The target was a DUF2007 domain-containing protein from Alphaproteobacteria: MIAIIKTNNPVTMSFARSVLQDSDIGFFMADVNASILEGSVGAILIRLMIIDEDEADARKALIAAGLEKELEPPSK

The starting binder was an antibody Fv: VH: EVQLQQSGAELVKPGASVKLSCTSSGFTISDYDIQWVKQRPEEGLEWIGRINSKSGTTKYDPKFQGKATITVDTSSNTAYLQLNSLTSEDTALYYCTRSELGEWPKWDYWGQGTLVTVSA VL: DIQMTQSPASLSASVGETVTITCRASGNIYGLLSWFQQKQGKSPQLLVYSASNLFDGVPSRFSGSGSGTQYSLKINSLQPEDFGTYYCQHPPLYPATFGGGTKLEIK

Predicted complex (target, then binder):
Amino acid sequence: MIAIIKTNNPVTMSFARSVLQDSDIGFFMADVNASILEGSVGAILIRLMIIDEDEADARKALIAAGLEKELEPPSK
Amino acid sequence: EVQLQQSGAELVKPGASVKLSCTSSGFTISDYDIQWVKQRPEEGLEWIGRINSKSGTTKYDPKFQGKATITVDTSSNTAYLQLNSLTSEDTALYYCTRSELGEWPKWDYWGQGTLVTVSA
Amino acid sequence: DIQMTQSPASLSASVGETVTITCRASGNIYGLLSWFQQKQGKSPQLLVYSASNLFDGVPSRFSGSGSGTQYSLKINSLQPEDFGTYYCQHPPLYPATFGGGTKLEIK
């Protein structure tokens, strides 16, 4: 499983979820812990999680929807 | 009120097929995946498969490939589970449940179950 | 495939006690785990999804926790209506897997 998007913007997250739903790509949201001990790392980021096998299709759909700047770097 | 109403109990002979129904009320079935789950007496829950009710795309546990066929009729808000080549191993309660289209963890509402009895 | 090992298989407890049920995954599942309750003769009911999110209408005495491969359902101050069988579930689309269940009986 990989995080395709990490964000605390609820509008971005809601739109990304809709894009994945329309593409029949399974997902879930996982909390990203911020370490207060590591300094000023602030807001909790939510991770949009998918399976590794869907990464290429998910990236294609999210780019086509205008979310390219929101994508995490490709795994491998 | 969200409900999944399942068809009545089935008594069938070995080698036959059966088609179970799961009718949605209080929501539009094409906004959801429909999951099917098997439960034998004194045994746990087994996932059979799911259908994306918008696209009609299906996925199955490999143990149920060829045994089960899942379909949907969106005009009647009804999903179906067909079980083929029935044996005594297929005697069980069969549940349908919904999950949000593509969203894995939230299987929030379940049908009441349909008992299938395979008797020689 | 991820295998789910649920423990204990059965548990006897009295009203008012606190119990914990555990579920171990054979690999990291990133918090993708749900808990269900099934009372005798009834369909399963969702309690918790995504490890710790309480479903609507579920009493606050239920709580889920865990990460990685280790997950728990805690029931504080057991009520008579809490007796039944509890299942953990890792619901990937292919395949979804259930734990073996925990039967919670009145002592």
């Amino acid at each position: 499983m990989i995080a395709i998007i990490k964000t605390n913007n609820p509008v971005t997250m809601s739109f990304a979820r809709s894009v994945l739903q329309d593409s029949d790509i399974g997902f879930f949201m996982a909390d990203v812990n911020a370490s207060i001990l590591e300094g000023s790392v602030g807001a909790i980021l939510i991770r949009l999680m998918i399976i590794d096998e869907d990464e290429a299709d998910a990236r294609k759909a999210l780019i086509a929807a205008g979310l390219e700047k929101e994508l995490e770097p490709p795994s491998k | 009120e969200v409900q999944l109403q399942q068809s009545g109990a089935e008594l069938v002979k070995p080698g036959a097929s059966v088609k179970l129904s799961c009718t949605s009320s209080g929501f539009t079935i094409s906004d959801y995946d429909i999951q099917w789950v098997k439960q034998r007496p004194e045994e746990g829950l087994e996932w059979i498969g799911r259908i994306n009710s918008k696209s009609g795309t299906t996925k199955y546990d490999p143990k149920f490939q060829g045994k089960a066929t899942i379909t949907v009729d969106t005009s009647s808000n009804t999903a179906y589970l067909q079980l083929n080549s029935l044996t005594s191993e297929d005697t069980a309660l069969y549940y349908c449940t919904r999950s949000e289209l593509g969203e894995w963890p939230k299987w929030d509402y379940w049908g009441q179950g349909t008992l299938v009895t395979v008797s020689a | 495939d991820i295998q789910m090992t649920q423990s204990p298989a059965s548990l006897s407890a009295s009203v008012g006690e606190t119990v914990t049920i555990t579920c171990r995954a054979s690999g990291n599942i990133y918090g993708l785990l749900s808990w269900f309750q099934q009372k005798q003769g009834k369909s399963p009911q969702l309690l918790v999804y995504s490890a710790s999110n309480l479903f609507d209408g579920v009493p606050s005495r239920f709580s889920g926790s865990g990460s990685g491969t280790q997950y728990s359902l805690k029931i504080n101050s057991l009520q008579p209506e809490d007796f039944g069988t509890y299942y953990c579930q890792h619901p990937p689309l292919y395949p979804a897997t259930f734990g073996g269940g925990t039967k919670l009986e009145i002592k």

Binder residues carry HC for heavy chain or LC for light chain and are numbered sequentially along each chain; unlabelled residues belong to the target. Every structure here was computed, and every outcome is a prediction about binding, not a measurement.

The site ran from a helix bearing R17, Q21 and D22, through a loop from D24 to F27, into a strand at F28, with M1, M49 and I51 nearby. At the start, the HC CDR3 loop paired its backbone with F27, while HC E100 and HC E103 formed salt bridges with R17. HC CDR2 faced the acidic D22 and D24, and LC CDR1 rested against M1, F28 and M49. Each step altered the best design so far, the incumbent.

## Step 1: Two aromatics

HC W104->F with LC Y30->F ranked about level with the incumbent, which stayed. The tryptophan had lain against M1, G26, F27, F28 and I51. Phenylalanine lost M1 and I51 but kept the rest, including the backbone hydrogen bond to F27. LC F30 held M1 and let go of M49. Those outer contacts seemed dispensable while the central ones survived.

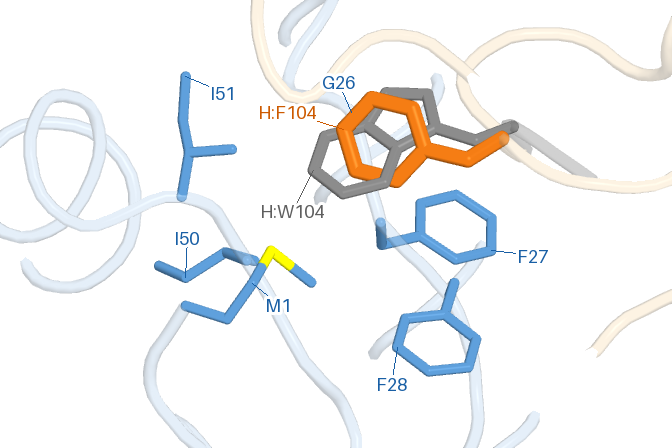
HC W104->F beside M1, G26, F27, F28 and I51, with the old side chain gray, the new one orange and target residues blue. Only one of the repeated predictions is pictured each time, with dashes for its possible hydrogen bonds; some don't hold up in repeat predictions, and the text doesn't count them.

## Step 2: HC 50 and LC 29

HC R50->L with LC I29->V left the ranking essentially unchanged and was not kept. The arginine's salt bridge to D24 disappeared, and leucine found no lasting partner. LC 29 only grazed F28, before and after. The bridge may have been worth little, as often happens when charges must shed water to pair.

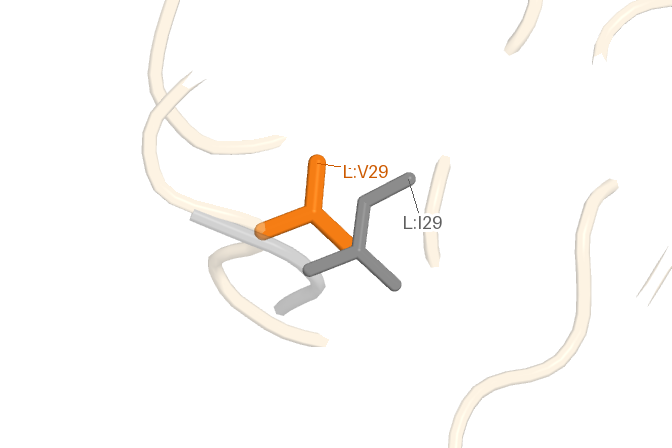
LC I29->V, with no target residue close enough to draw.

## Step 3: HC 103 and LC 32

HC E103->R with LC L32->F ranked worse and was dropped. The complex could not be modelled reliably, so only the old contacts offered clues. The glutamate had paired with R17 and leaned on F27, and arginine there would bring like charges together. The leucine had sat against F28, where a rigid ring might not fit. Either change could have been responsible.

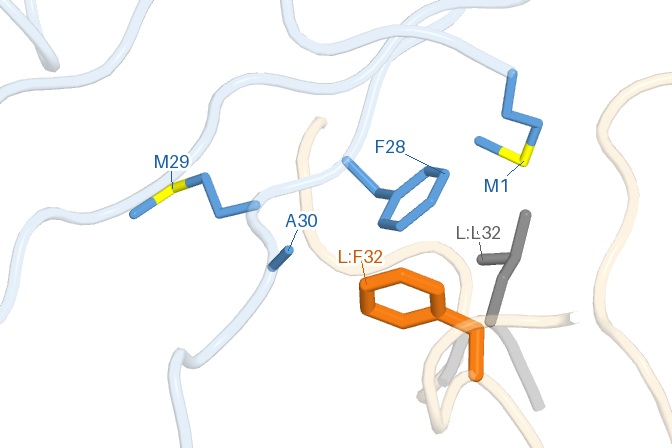
LC L32->F near M1, F28, M29 and A30.

## Step 4: HC 55 and HC 101

HC S55->Q with HC L101->S made no real difference to the ranking, so the incumbent stood. The serine had brushed D24, whereas the longer glutamine hydrogen-bonded to the backbone of D22. HC 101 kept its bond to Q21, understandably, since that bond used the binder's main chain.

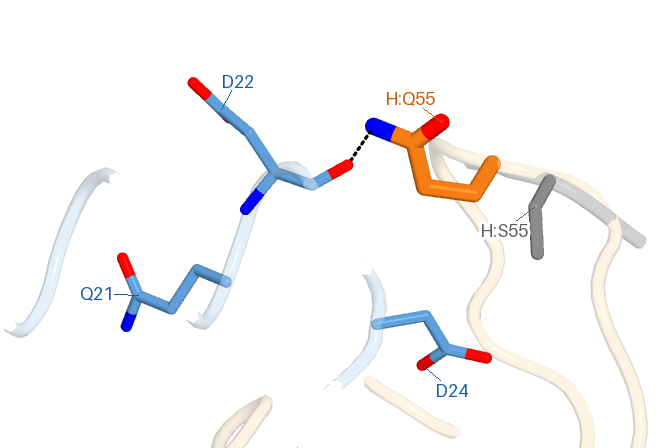
HC S55->Q near Q21, D22 and D24.

## Step 5: LC 94

LC Y94->N ranked better and became the incumbent. This change came alone, so the credit was its own. Yet tyrosine and asparagine both merely skimmed I51, and the contacts did not explain the gain. Perhaps a small polar side chain suited this edge better than a large ring with little to rest on.

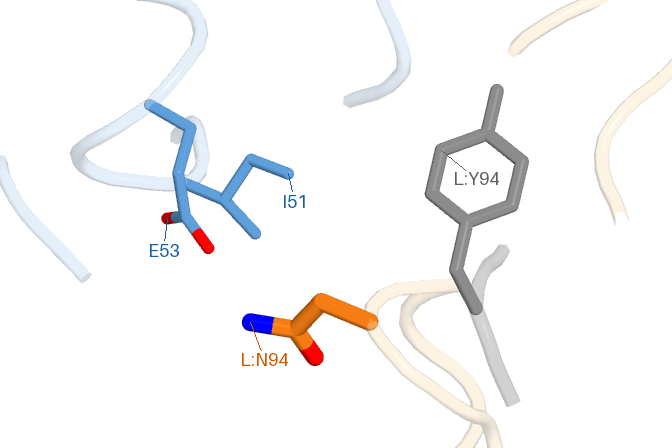
LC Y94->N beside I51 and E53.

## Step 6: LC 29 and LC 92

With LC I29->S and LC P92->H, the design ranked far worse and was discarded, and its position on the target was uncertain. The isoleucine had lightly touched M1 and F28, and the proline M1. Such faint contacts hardly accounted for the loss. A hydrophobic anchor and a rigid proline may instead have been shaping their loops, though the two effects could not be separated.

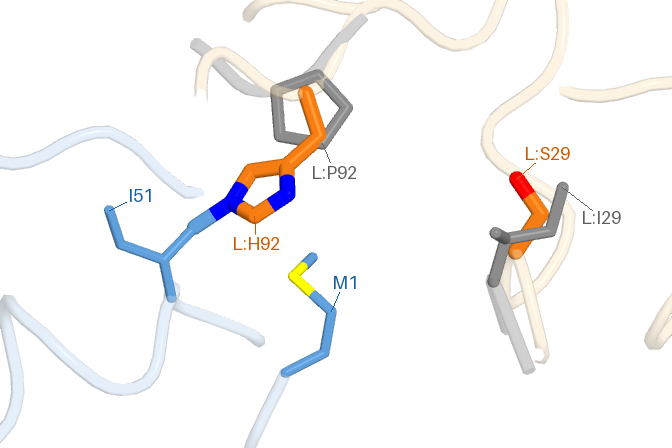
LC P92->H and LC I29->S near M1 and I51.

## Step 7: LC 93 and LC 95

LC L93->N with LC P95->R ranked better, and both were carried forward. Neither old residue had held a lasting contact. LC N93 now settled against I51, LC R95 still had no steady partner, and HC T57 slipped off D24. The new contact may have helped, as may a freer backbone or a positive charge near an acidic surface, but neither change was tested alone.

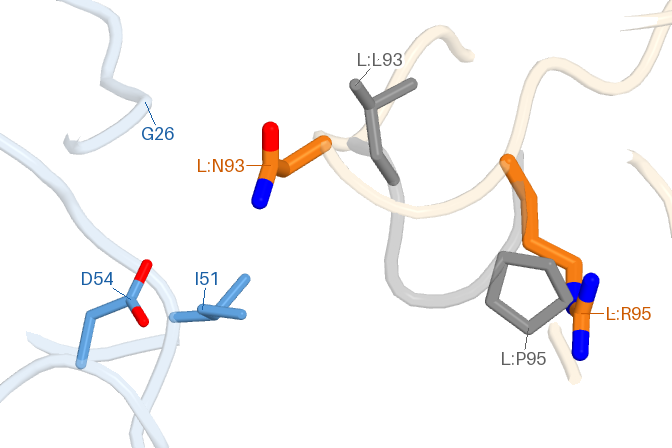
LC L93->N and LC P95->R near G26, I51 and D54.

## Step 8: HC 55 and LC 50

HC S55->D with LC S50->R ranked far worse, leaving the incumbent in place. No dependable binding arrangement emerged. The HC serine had been just within reach of D24, so aspartate plausibly met repulsion. The LC serine had grazed M29, where a long, charged arginine might also have been unwelcome.

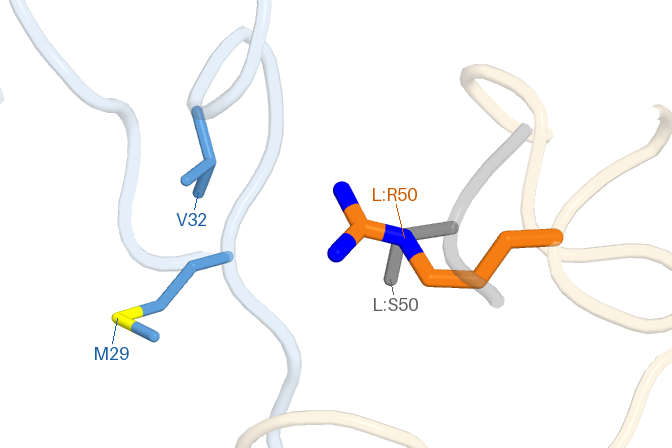
LC S50->R near M29 and V32.

## Step 9: HC 50 and HC 104

HC R50->L with HC W104->M ranked better and took over as incumbent. By then the arginine only brushed D24, and leucine made no steady contact. Methionine gave up the tryptophan's contacts with I50 and I51 but retained M1, G26, F27 and F28, along with the backbone bond to F27. Elsewhere, HC S55 gained a hydrogen bond to D24, LC N94 closed onto I51, and HC E100 lost its salt bridge with R17.

A flexible hydrophobic side chain may have let the neighbouring loops settle. Although the same leucine had appeared in the neutral pair of step 2, the background differed, so methionine could not take sole credit.

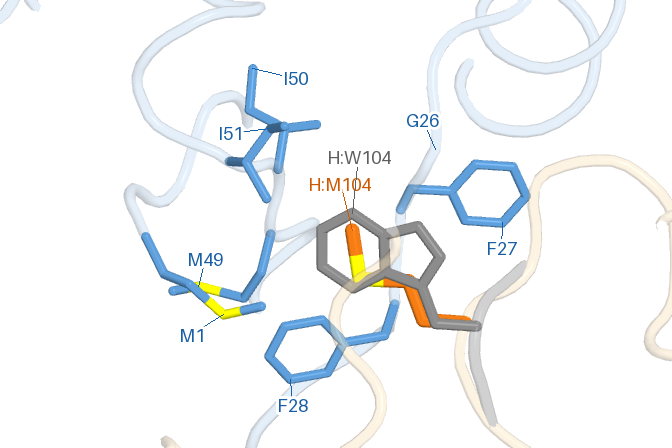
HC W104->M among M1, G26, F27, F28, I50 and I51.

## Step 10: HC 55

HC S55->T ranked about the same and was not adopted. Both side chains offered a hydroxyl, and both hydrogen-bonded to D24. The extra methyl group apparently neither helped nor hindered.

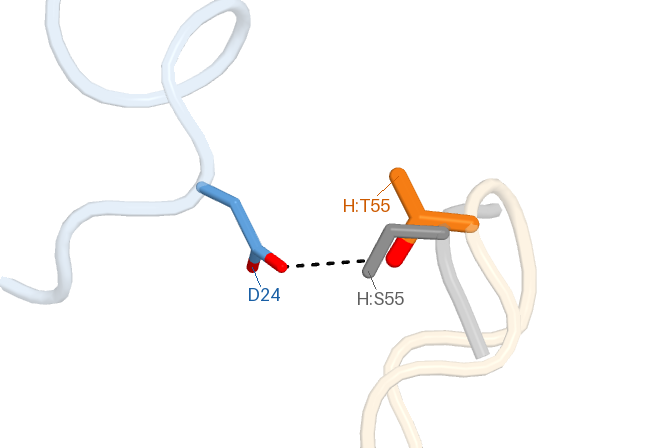
HC S55->T beside D24.

## Step 11: HC 55 and HC 107

Combining HC S55->T with HC W107->F gave a design that ranked far worse and was set aside. The threonine kept the bond to D24, and HC 107 had no sustained target contact in either form. LC Y30 even gained contact with R47, and LC S50 with F28, so the contacts did not explain the drop. Since threonine alone had been neutral, suspicion fell on losing the tryptophan, which may have braced HC CDR3 from within the antibody.

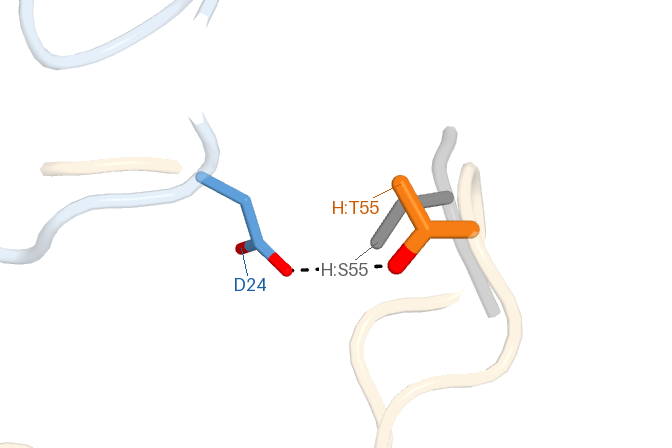
HC S55->T beside D24.

## Step 12: HC 33 and HC 55

HC D33->Y with HC S55->T ranked worse, and the incumbent remained. The aspartate had had no steady partner, whereas tyrosine hydrogen-bonded to D24. However, HC 55 fell back to a glancing touch, and HC T57 lost the hydrogen bond it had by then formed with D24. Given step 10, the tyrosine was the likely cause, its bulk perhaps displacing the small donors already there.

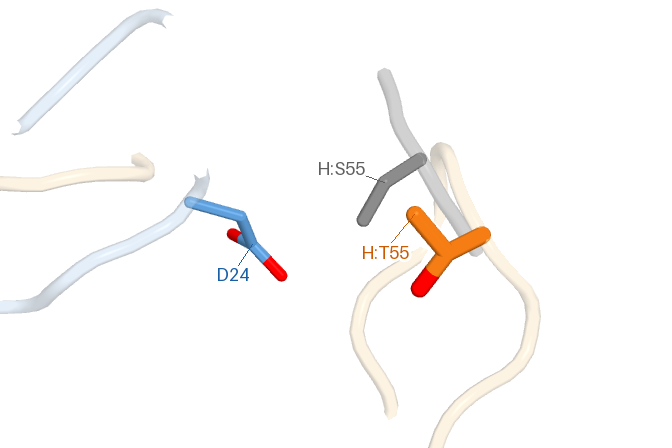
HC S55->T next to D24.

## Step 13: HC 55 and HC 57

HC S55->T with HC T57->D ranked far worse and was rejected. The variant could not be placed with confidence. Both original hydroxyls had bonded to D24, and the change at HC 55 was tolerated alone. The probable culprit was aspartate, which replaced a hydrogen-bond donor with a negative charge facing another.

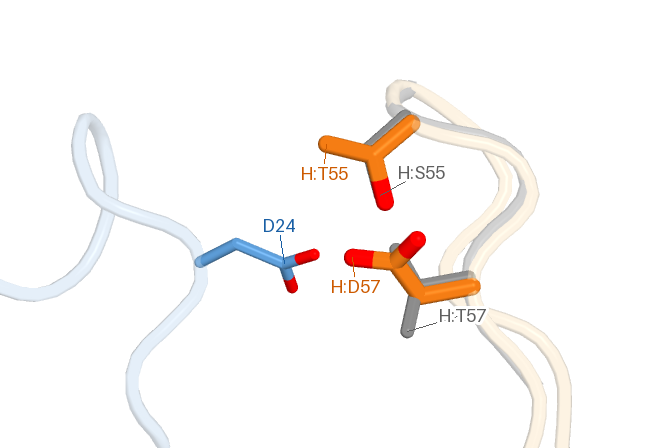
HC T57->D and HC S55->T near D24, with the variant laid onto the earlier design's pose.

## Step 14: LC 29 and LC 32

The pair LC I29->M and LC L32->I ranked far worse and went no further. Its complex was too uncertain to interpret. The original isoleucine had skimmed F28, while the leucine had nestled against M1 and F28. Both replacements were hydrophobic but branched differently, suggesting that shape mattered at one position or both.

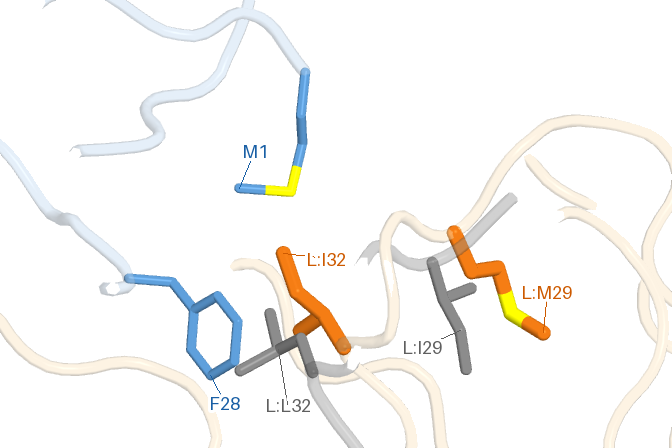
LC L32->I and LC I29->M near M1 and F28.

## Step 15: HC 101 and LC 32

HC L101->K with LC L32->F also ranked far worse, and the incumbent held. Again there was no trustworthy model of the complex. Lysine could in principle have kept the backbone bond to Q21, as serine had, but it added positive charge near the helix carrying R17. Phenylalanine may have crowded M1 and F28. Every variant that replaced LC L32 had lost ground, though always with a second change present.

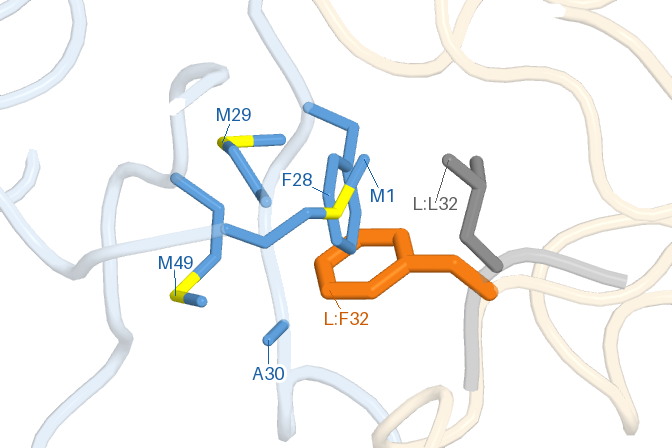
LC L32->F near M1, F28 and M49, with the variant laid onto the earlier design's pose.

## Step 16: HC 59 and LC 93

HC K59->H with LC N93->V ranked far worse and was not kept. The modelling gave no clear placement on the target. The lysine had lightly touched I51 and D54, and the asparagine G26 and I51. Histidine may have weakened an attraction to D54, or branched valine may have strained LC CDR3, but such slight contacts left the cause open.

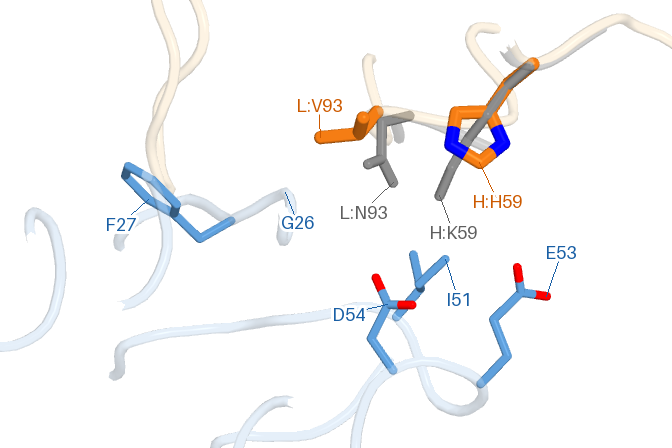
LC N93->V and HC K59->H near G26, I51 and D54, with the variant laid onto the earlier design's pose.

## The resulting design

The best design came from step 9 and carried HC R50->L, HC W104->M, LC L93->N, LC Y94->N and LC P95->R. It ranked far better than the start, with a confidently predicted interface.

Its sequences were: VH: EVQLQQSGAELVKPGASVKLSCTSSGFTISDYDIQWVKQRPEEGLEWIGLINSKSGTTKYDPKFQGKATITVDTSSNTAYLQLNSLTSEDTALYYCTRSELGEMPKWDYWGQGTLVTVSA VL: DIQMTQSPASLSASVGETVTITCRASGNIYGLLSWFQQKQGKSPQLLVYSASNLFDGVPSRFSGSGSGTQYSLKINSLQPEDFGTYYCQHPPNNRATFGGGTKLEIK

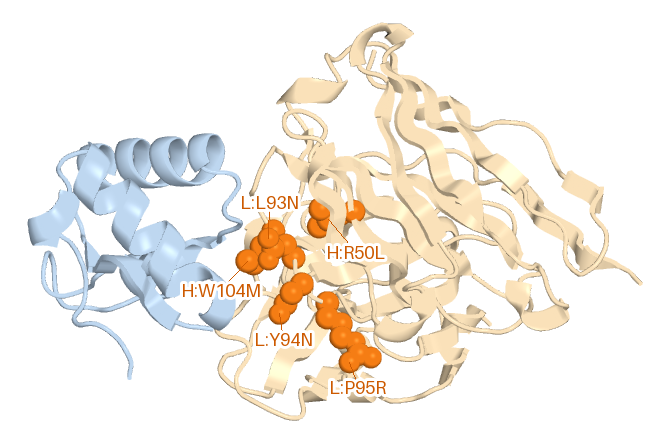
The whole final complex, with the target pale blue, the binder pale orange and side chains that differ from the start as orange spheres.

## What this target wanted

The predictions favored an HC CDR3 held by its backbone, with HC G102 and HC M104 bonded to F27 and HC L101 to Q21. The acidic HC E103 paired with R17. Around M1 and F28, they favored well-fitted hydrophobic side chains over sheer size: HC M104, HC P105, LC Y30, LC L32 and LC P92.

At D24, they favored small neutral donors, namely HC N52, serine or threonine at HC 55, and HC T57, with no need for a salt bridge from HC R50. Near I51, asparagine at LC 94 was preferred to tyrosine.

They argued against acids at HC 55 or HC 57, a bulky ring at HC 33, and shrinking HC W107 despite its lack of steady target contact. With less certainty, because the changes came in pairs, they also discouraged positive charge facing R17 and replacing LC L32, LC P92 or LC N93.